# Mutating a minibinder against phage minor structural protein GP20

Target, phage minor structural protein GP20: MALKLIVDTLDDVPEALRGEYVEKDGKFHLGVDGLEDTGGLKTALQKERADRAAYEKQVKAWQGLGKTPDEIKDLLAAQEQAELNKAEKAGEWDKLKAQMNEKHEAALRGKDETISAMRARLNAELVDAKAVAAIAAAKGVPELLLPHVQRHVKVDDEFNVQVVDAKGDPRVGAKGEPLTIADLVAEMRQSEVFGRAFEGSGQSGSGKLPGNGAGGAGVSKKSDFKSEKERAAFVEKHGFEAYKALAD

Starting binder: SKEERKRDLLEAILRVYREEFREAGISDEAFEAFKRELEENLPKMTNTELVEFAIDLYERAVEEHRRRQS

Co-folded model of the target and the binder:
């Protein structure tokens, strides 16, 4: 049997549930979550009665001072307008505070995103610069070797470059020292899979133009660089993609 | 070493921001000033502080550049 929301008498209500009904207008009404707050209603009624009593007392006080009905009406209207203005200002302050808090939180998120994006770019640059230098020193082809190096290197929170295994754990050499990118490249050079990407690559530490910027400032060929240091500086300045785009 | 890592980081910062300055159309003179500020503060900062300092310096350079264009 469904529990009734309104009953004329509690006699038909199970004894365990009779306490959930509230008498109203000569009938008993079931209290349900979210539909009725008996404590809040009682408090609101008490406030309304107090407000009415305060207004009546105030009107009587003005009448005792000899004010005319028109003067009392004007005073009551002014008081009502002041209360409305106060409530409006309180609402405006709450809205302003909420807006200021949201702007602050958005600014913090923006800075965090900028820092994270820059860390990712710096991490990639640190790995790529060391990898290109190590590959060039070993006379390898960066286009073929760099992706493999990138997969096996990570950068920690203090910008230390670490060669890692397949599980992401730092690799160490025979003496327990941290493996370097140069060590990884040397391993790749001895590998059947990657060994053919070394020697005869068209990259040279001696054939490149010195010091000028990529893409316009007098460097037009990979052979224009004088040394590995100058080639690495060019990649530093303009990125690996710009270097790869140069004619041989 | 600790000094070597900081130098590596500085070089990486400069490579990244060279491209940013060029893409924003900001002068090479402004980039050289940016580089000088980083170099002067290198021994005074941790690696994380250096990166944050570089970001702040770049944002100021972008702001100044925009003011000059308006």
């Amino acid at each position: 049997m469904a529990l009734k929301l309104i009953v004329d008498t509690l006699d038909d209500v199970p004894e365990a549930l009779r306490g959930e009904y509230v008498e109203k207008d000569g009938k008993f009404h079931l209290g349900v979550d979210g539909l009725e707050d008996t404590g809040g209603l009682k408090t609101a009624l008490q406030k309304e009665r107090a407000d009415r009593a305060a207004y009546e007392k105030q009107v009587k006080a003005w009448q005792g001072l000899g004010k005319t009905p028109d003067e009392i009406k004007d005073l009551l209207a002014a008081q009502e307008q002041a209360e409305l203005n106060k409530a409006e200002k309180a609402g405006e302050w709450d809205k302003l505070k909420a807006q200021m808090n949201e702007k602050h939180e958005a600014a913090l998120r923006g800075k965090d995103e900028t820092i994270s994006a820059m860390r990712a770019r710096l991490n990639a640059e640190l790995v790529d610069a060391k990898a290109v230098a190590a590959i060039a020193a070993a006379k390898g082809v960066p286009e073929l070797l760099l992706p493999h190096v990138q997969r096996h290197v990570k950068v920690d929170d203090e910008f230390n470059v670490q060669v890692v295994d397949a599980k992401g754990d730092p690799r160490v050499g025979a003496k327990g020292e941290p493996l370097t990118i140069a060590d990884l490249v040397a391993e790749m050079r001895q590998s059947e899979v990657f060994g053919r990407a070394f020697e005869g690559s068209g990259q040279s530490g001696s054939g490149k133009l010195p010091g000028n910027g990529a893409g316009g400032a007098g460097v037009s060929k990979k052979s224009d660089f004088k040394s590995e240091k100058e080639r690495a500086a060019f990649v530093e300045k303009h990125g690996f993609e710009a270097y790869k785009a140069l004619a041989d | 070493s600790k000094e070597e890592r900081k130098r590596d980081l500085l070089e990486a910062i400069l490579r990244v921001y060279r491209e940013e300055f060029r893409e924003a159309g900001i002068s090479d003179e402004a980039f050289e000033a940016f580089k000088r500020e980083l170099e002067e503060n290198l021994p005074k900062m941790t690696n994380t502080e250096l990166v944050e300092f570089a970001i702040d310096l770049y944002e100021r350079a972008v702001e100044e550049h925009r003011r000059r264009q308006s």

Every structure and binding outcome described here was predicted by computation, not measured.

## Glutamate 20 to phenylalanine

The first mutant changed the binder's glutamate 20 to phenylalanine. In the starting design, the initial parent, this first-helix residue formed a salt bridge with the target's Arg121.

With phenylalanine in place, the target was predicted to be engaged far worse than by the parent. The ring lay against target Met118 and the binder shifted, bringing its Val16 and Glu19 into contact with Arg121. These substitutes apparently could not make up for the original charge pair and placement. Glu20 was retained.

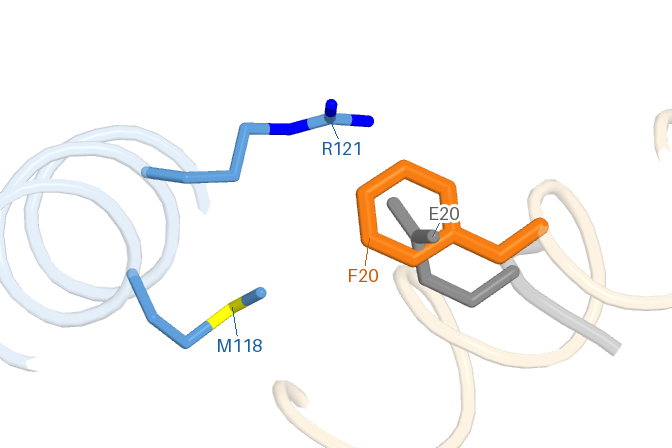
Glutamate 20 to phenylalanine beside target Met118 and Arg121, with the old side chain gray, the new one orange and target residues blue. In every panel, a dashed line is a polar contact in that particular model; the description keeps to bonds found in a majority of the models.

## Lysine 44 to serine

This mutant changed lysine 44 to serine, in a binder loop where the lysine had no lasting contact with the target.

The mutation was expected to leave the binder better able to bind. Serine made no lasting contact either, though the binder settled into a different position. The contacts did not explain the gain. This mutant became the parent.

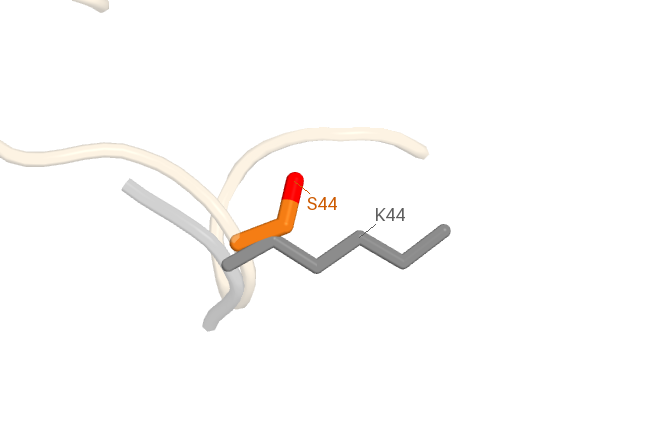
Lysine 44 to serine, with no target residue near enough to draw.

## Arginine 15 to serine

The next mutation was arginine 15 to serine, in the binder's first helix. The arginine rested against target Glu125 and formed a salt bridge with it.

Relative to the parent, the mutation was predicted to be neutral for binding. Serine still touched Glu125 and hydrogen-bonded to it, suggesting that a small polar partner could stand in for the charge here. The parent kept Arg15.

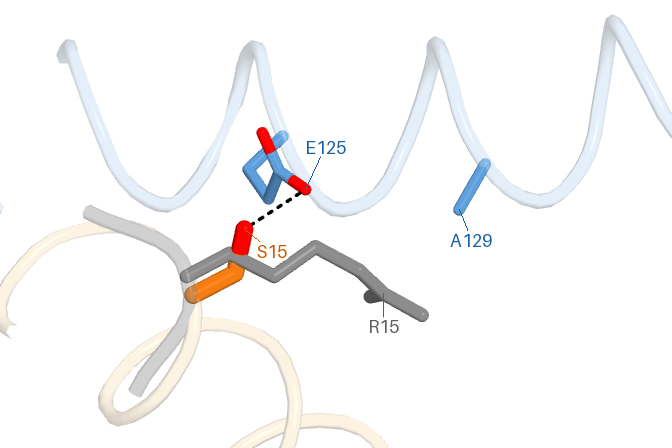
Arginine 15 to serine, with target Glu125 and Ala129.

## Glutamate 19 to arginine and isoleucine 55 to valine

This mutant combined glutamate 19 to arginine with isoleucine 55 to valine. Glu19, in the binder's first helix, had no persistent target contact, while Ile55, in the third, touched the target's Thr114, Ile115 and Met118.

Its computed affinity rose above the parent's. Arg19 formed a salt bridge with target Glu125, and the smaller Val55 kept only the Met118 contact. Replacing a negative charge with a positive one near Glu125 plausibly helped, but neither mutation was tested alone. Both were carried forward.

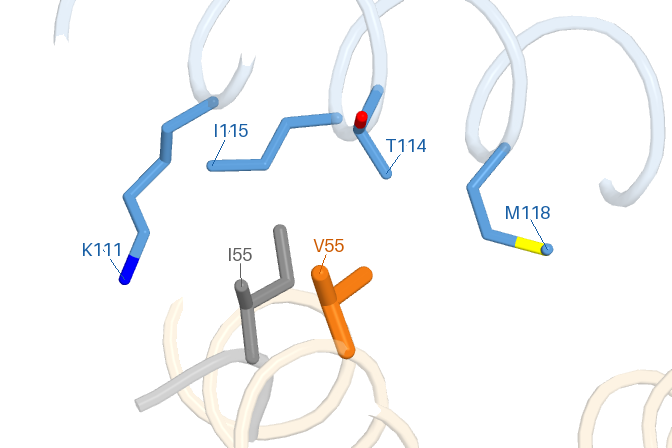
Isoleucine 55 to valine, with target Lys111, Thr114, Ile115 and Met118.

## Threonine 48 to glutamine

In the binder's third helix, the mutation was threonine 48 to glutamine. The threonine only grazed the target's Arg119, Asp157 and Phe159.

The modelled association was on par with the parent's. The longer glutamine hydrogen-bonded to Arg119, but such a bond may gain little over the bonds both groups can make with water. Thr48 stayed.

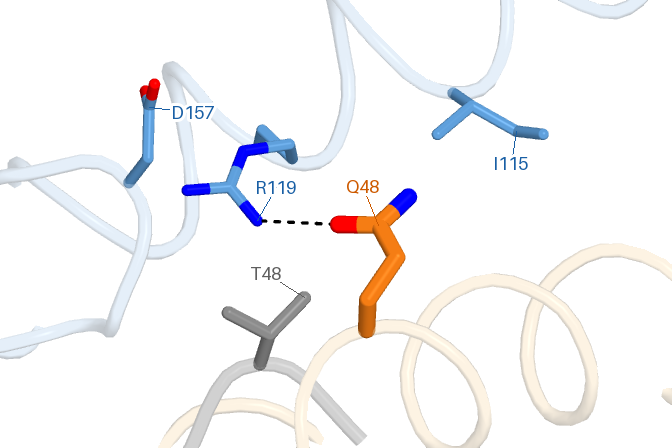
Threonine 48 to glutamine, with target Ile115, Arg119 and Asp157.

## Glutamate 52 to aspartate

One turn along that helix, the binder's glutamate 52, which leaned on target Ile115, was changed to aspartate.

Swapping in aspartate was predicted to give a weaker binder. The charge was unchanged, but the side chain, shorter by a methylene group, scarcely reached Ile115. Glutamate's extra length probably supplied useful nonpolar contact, and the parent kept it.

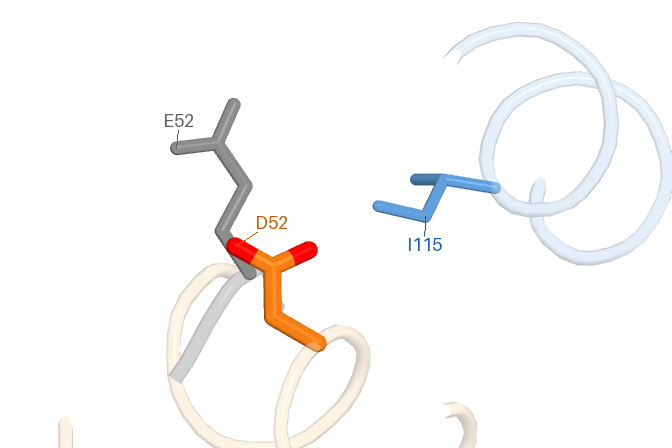
Glutamate 52 to aspartate, next to target Ile115.

## Aspartate 8 to phenylalanine

This mutant changed aspartate 8 to phenylalanine. From the binder's first helix, the aspartate formed a salt bridge with target Lys130.

With this ring in place, the modelled binder engaged the target worse than the parent did. Phe8 touched the target's Leu126, Ala129 and Lys130 but could not pair with the lysine's charge. The broader contact seemed worth less than the salt bridge, and the mutation was dropped.

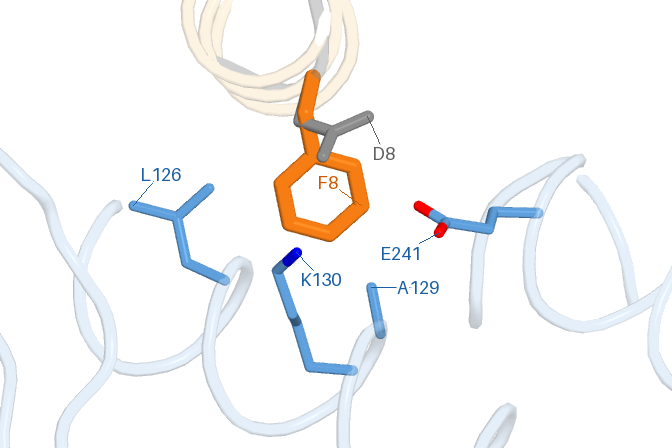
Aspartate 8 to phenylalanine, with the old binder overlaid on the new pose, near target Leu126, Ala129, Lys130 and Glu241.

## Aspartate 8 to methionine

The same partner of target Lys130 was mutated again, this time as aspartate 8 to methionine.

This variant was expected to be less able to bind than the parent. Methionine lay along Lys130 without a salt bridge. A rigid ring and a flexible nonpolar chain had now fared alike, pointing to the missing negative charge as the likely cause. Asp8 remained.

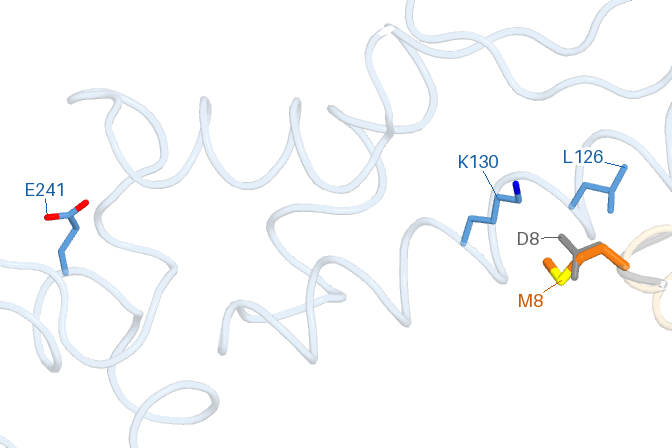
Aspartate 8 to methionine, with target Leu126, Lys130 and Glu241.

## Arginine 5 to asparagine and glutamate 52 to leucine

This mutant paired arginine 5 to asparagine with glutamate 52 to leucine. Arg5, early in the binder's first helix, lay against target Asn160 and hydrogen-bonded to it; Glu52 touched target Ile115.

Together, the mutations were predicted to be detrimental to binding. Asn5 hydrogen-bonded to the target's Lys130, Asn160 and Phe159 backbone, while Leu52 touched Lys111 and Ile115. The binder moved: its Asp8 now leaned on Lys130 and its Thr48 hydrogen-bonded to Glu158, but its Val55 lost Met118. That rearrangement may have cost more than the new bonds returned, though neither mutation could be singled out. Neither was kept.

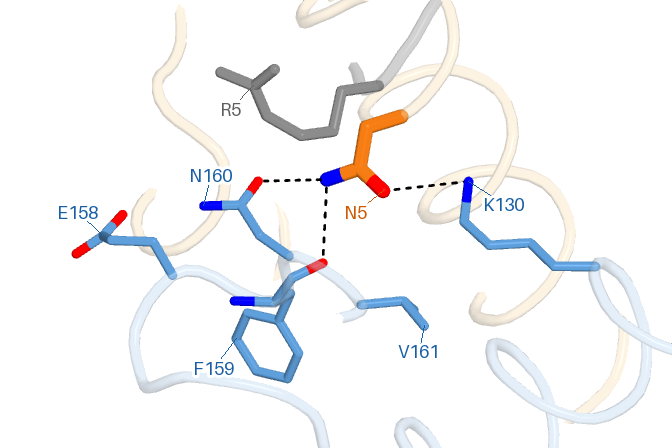
Arginine 5 to asparagine, with target Lys130, Glu158, Phe159, Asn160 and Val161.

## Glutamine 69 to asparagine

Near the binder's C-terminus, the mutation was glutamine 69 to asparagine. The glutamine had no regular partner on the target.

Predicted affinity stayed level with the parent's. Asparagine found no partner either, consistent with a conservative change outside the interface. The parent was unchanged.

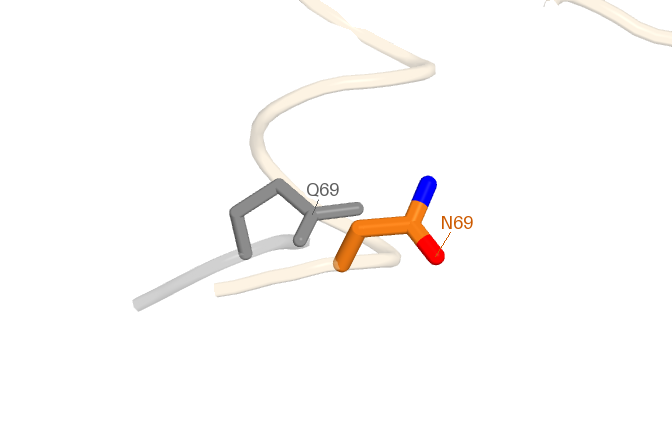
Glutamine 69 to asparagine, with no target residue in drawing range.

## Tyrosine 17 to leucine

This mutant changed tyrosine 17 to leucine in the binder's first helix, where the ring sat against target Met118.

In the models, association was disfavored relative to the parent. Leucine still touched Met118, so lost partners did not explain the result. Aromatic rings often interact well with methionine sulfur, which may have given tyrosine the advantage. Tyr17 was retained.

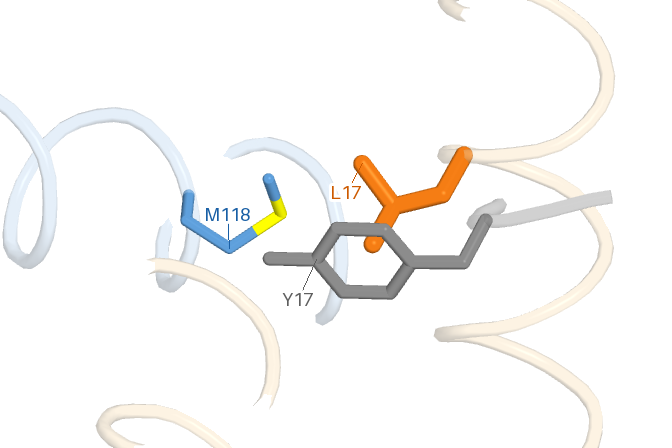
Tyrosine 17 to leucine, beside target Met118.

## Leucine 38 to alanine

In the binder's second helix, the mutation was leucine 38 to alanine. The leucine made no sustained contact with the target.

Swapping in alanine was predicted to leave an equally good binder. Alanine also stayed clear of the target, and the lost bulk apparently mattered little to the binding surface. The parent kept Leu38.

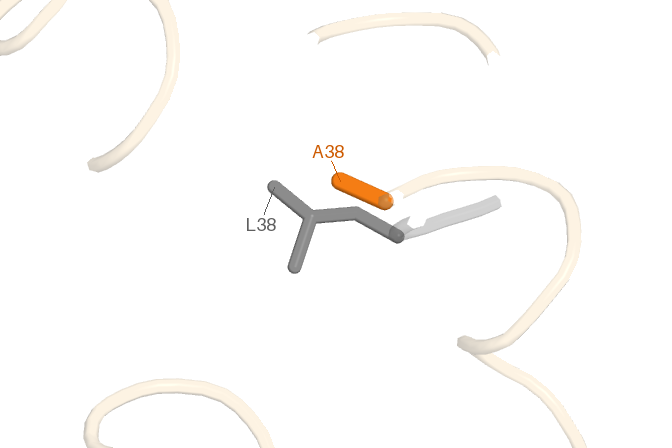
Leucine 38 to alanine, with no target residue close enough to show.

## Arginine 60 to glutamate

This mutant changed arginine 60 to glutamate, reversing a charge in the binder's third helix that had no stable target contact.

With glutamate in place, the target was predicted to be engaged as well as by the parent. Glu60 gained no partner, so the charge here was probably too remote to matter. Arg60 stayed.

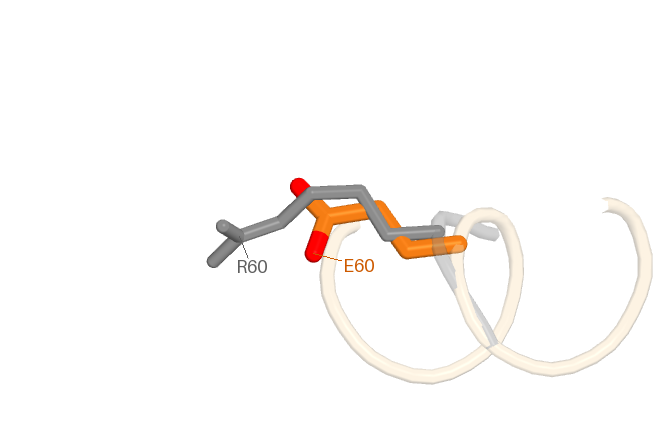
Arginine 60 to glutamate, with no target residue nearby to draw.

## Valine 51 to tyrosine and glutamate 52 to lysine

Neighbors in the binder's third helix changed together: valine 51 to tyrosine and glutamate 52 to lysine. Val51 nestled against target Leu122 and Phe159, and Glu52 against Ile115.

The variant was expected to be less able to bind than the parent. Tyr51 kept valine's partners and added target Arg119, while Lys52 lost Ile115. In the first helix, Leu9, Val16 and Glu20 gained contact with target Leu126, Arg121 and Met118, respectively. However, Arg5 no longer lay against Asn160, Val16 left Met118, and Arg19 lost its salt bridge to Glu125. Crowding by tyrosine or the loss at position 52 could have been responsible. Both mutations were discarded.

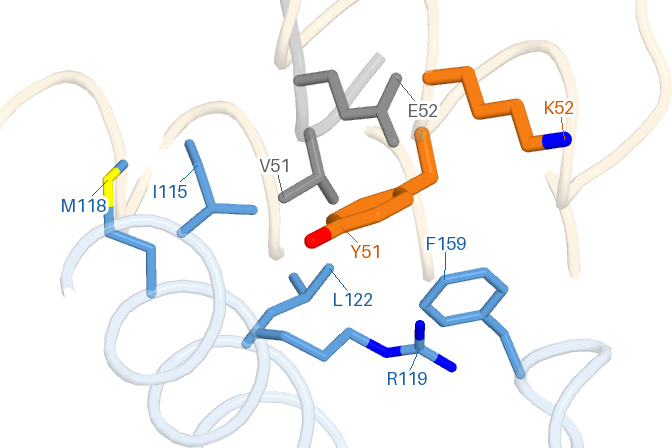
Valine 51 to tyrosine and glutamate 52 to lysine, with target Ile115, Met118, Arg119, Leu122 and Phe159.

## Leucine 42 to alanine and asparagine 47 to leucine

This mutant combined leucine 42 to alanine with asparagine 47 to leucine. Leu42, in the binder's second helix, had no lasting target contact. Asn47, in the third, hydrogen-bonded to the backbone of target Glu158 and touched Phe159.

The pair was predicted to be beneficial for binding relative to the parent. Ala42 stayed off the target, Leu47 rested against Phe159, and the binder's Arg5 took over hydrogen bonding to the Glu158 backbone. Leucine plausibly suited the aromatic ring better, although its effect was not separated from alanine's. Both mutations were kept.

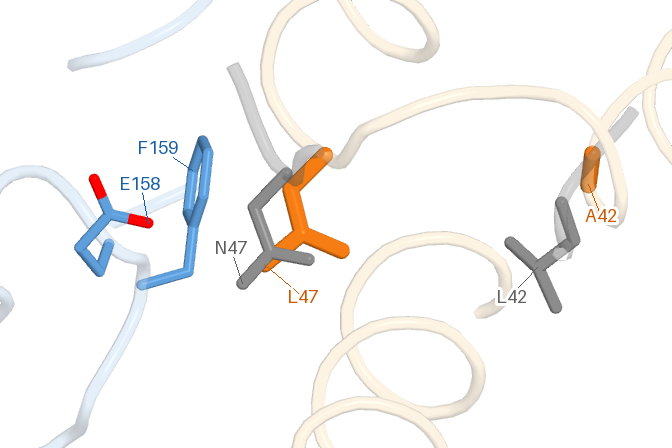
Asparagine 47 to leucine and leucine 42 to alanine, with target Glu158 and Phe159.

## What the predictions favored

That last mutant was the best overall, predicted to bind far better than the start, with a confidently modelled interface. It carried Arg19, Ala42, Ser44, Leu47 and Val55.

Final binder: SKEERKRDLLEAILRVYRREFREAGISDEAFEAFKRELEENAPSMTLTELVEFAVDLYERAVEEHRRRQS

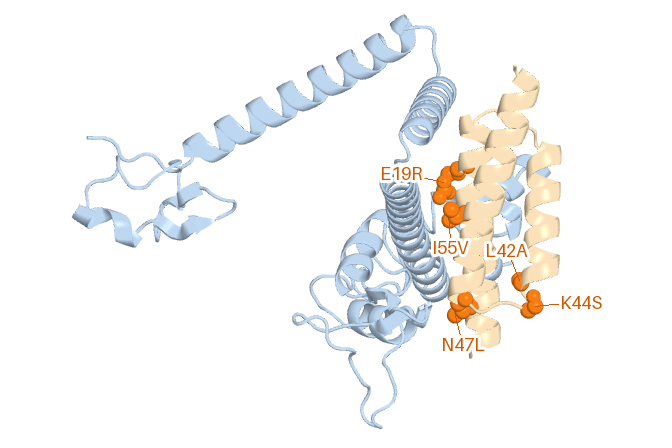
The final complex, with the target pale blue, the binder pale orange and side chains differing from the start as orange spheres.

The predictions favored a nonpolar center presented by the binder's first and third helices. Binder Leu9, Ala12, Ile13, Val16, Tyr17, Leu47, Val51 and Val55 covered the target's Ile115, Met118, Leu122, Leu126 and Phe159. Most were aliphatic, but position 17 preferred tyrosine to leucine, and position 52 preferred glutamate's reach toward Ile115 to aspartate's.

Around that center, the models favored complementary charges: acids at binder positions 8 and 20 for target Lys130 and Arg121, and Arg19 with a hydrogen-bond donor at 15 for Glu125. Binder Arg5 bonded to the target's Glu158 backbone and Asn160. The final model also paired binder Arg22 with target Glu236, and Asp56 and Glu59 with Lys111, though these positions were never mutated.

The clearest thing to avoid was replacing the acids at 8 or 20 with nonpolar residues. Shortening position 52 was also disfavored, as were the double mutants altering it along with Arg5 or Val51. Extra contacts alone did not ensure better predicted binding.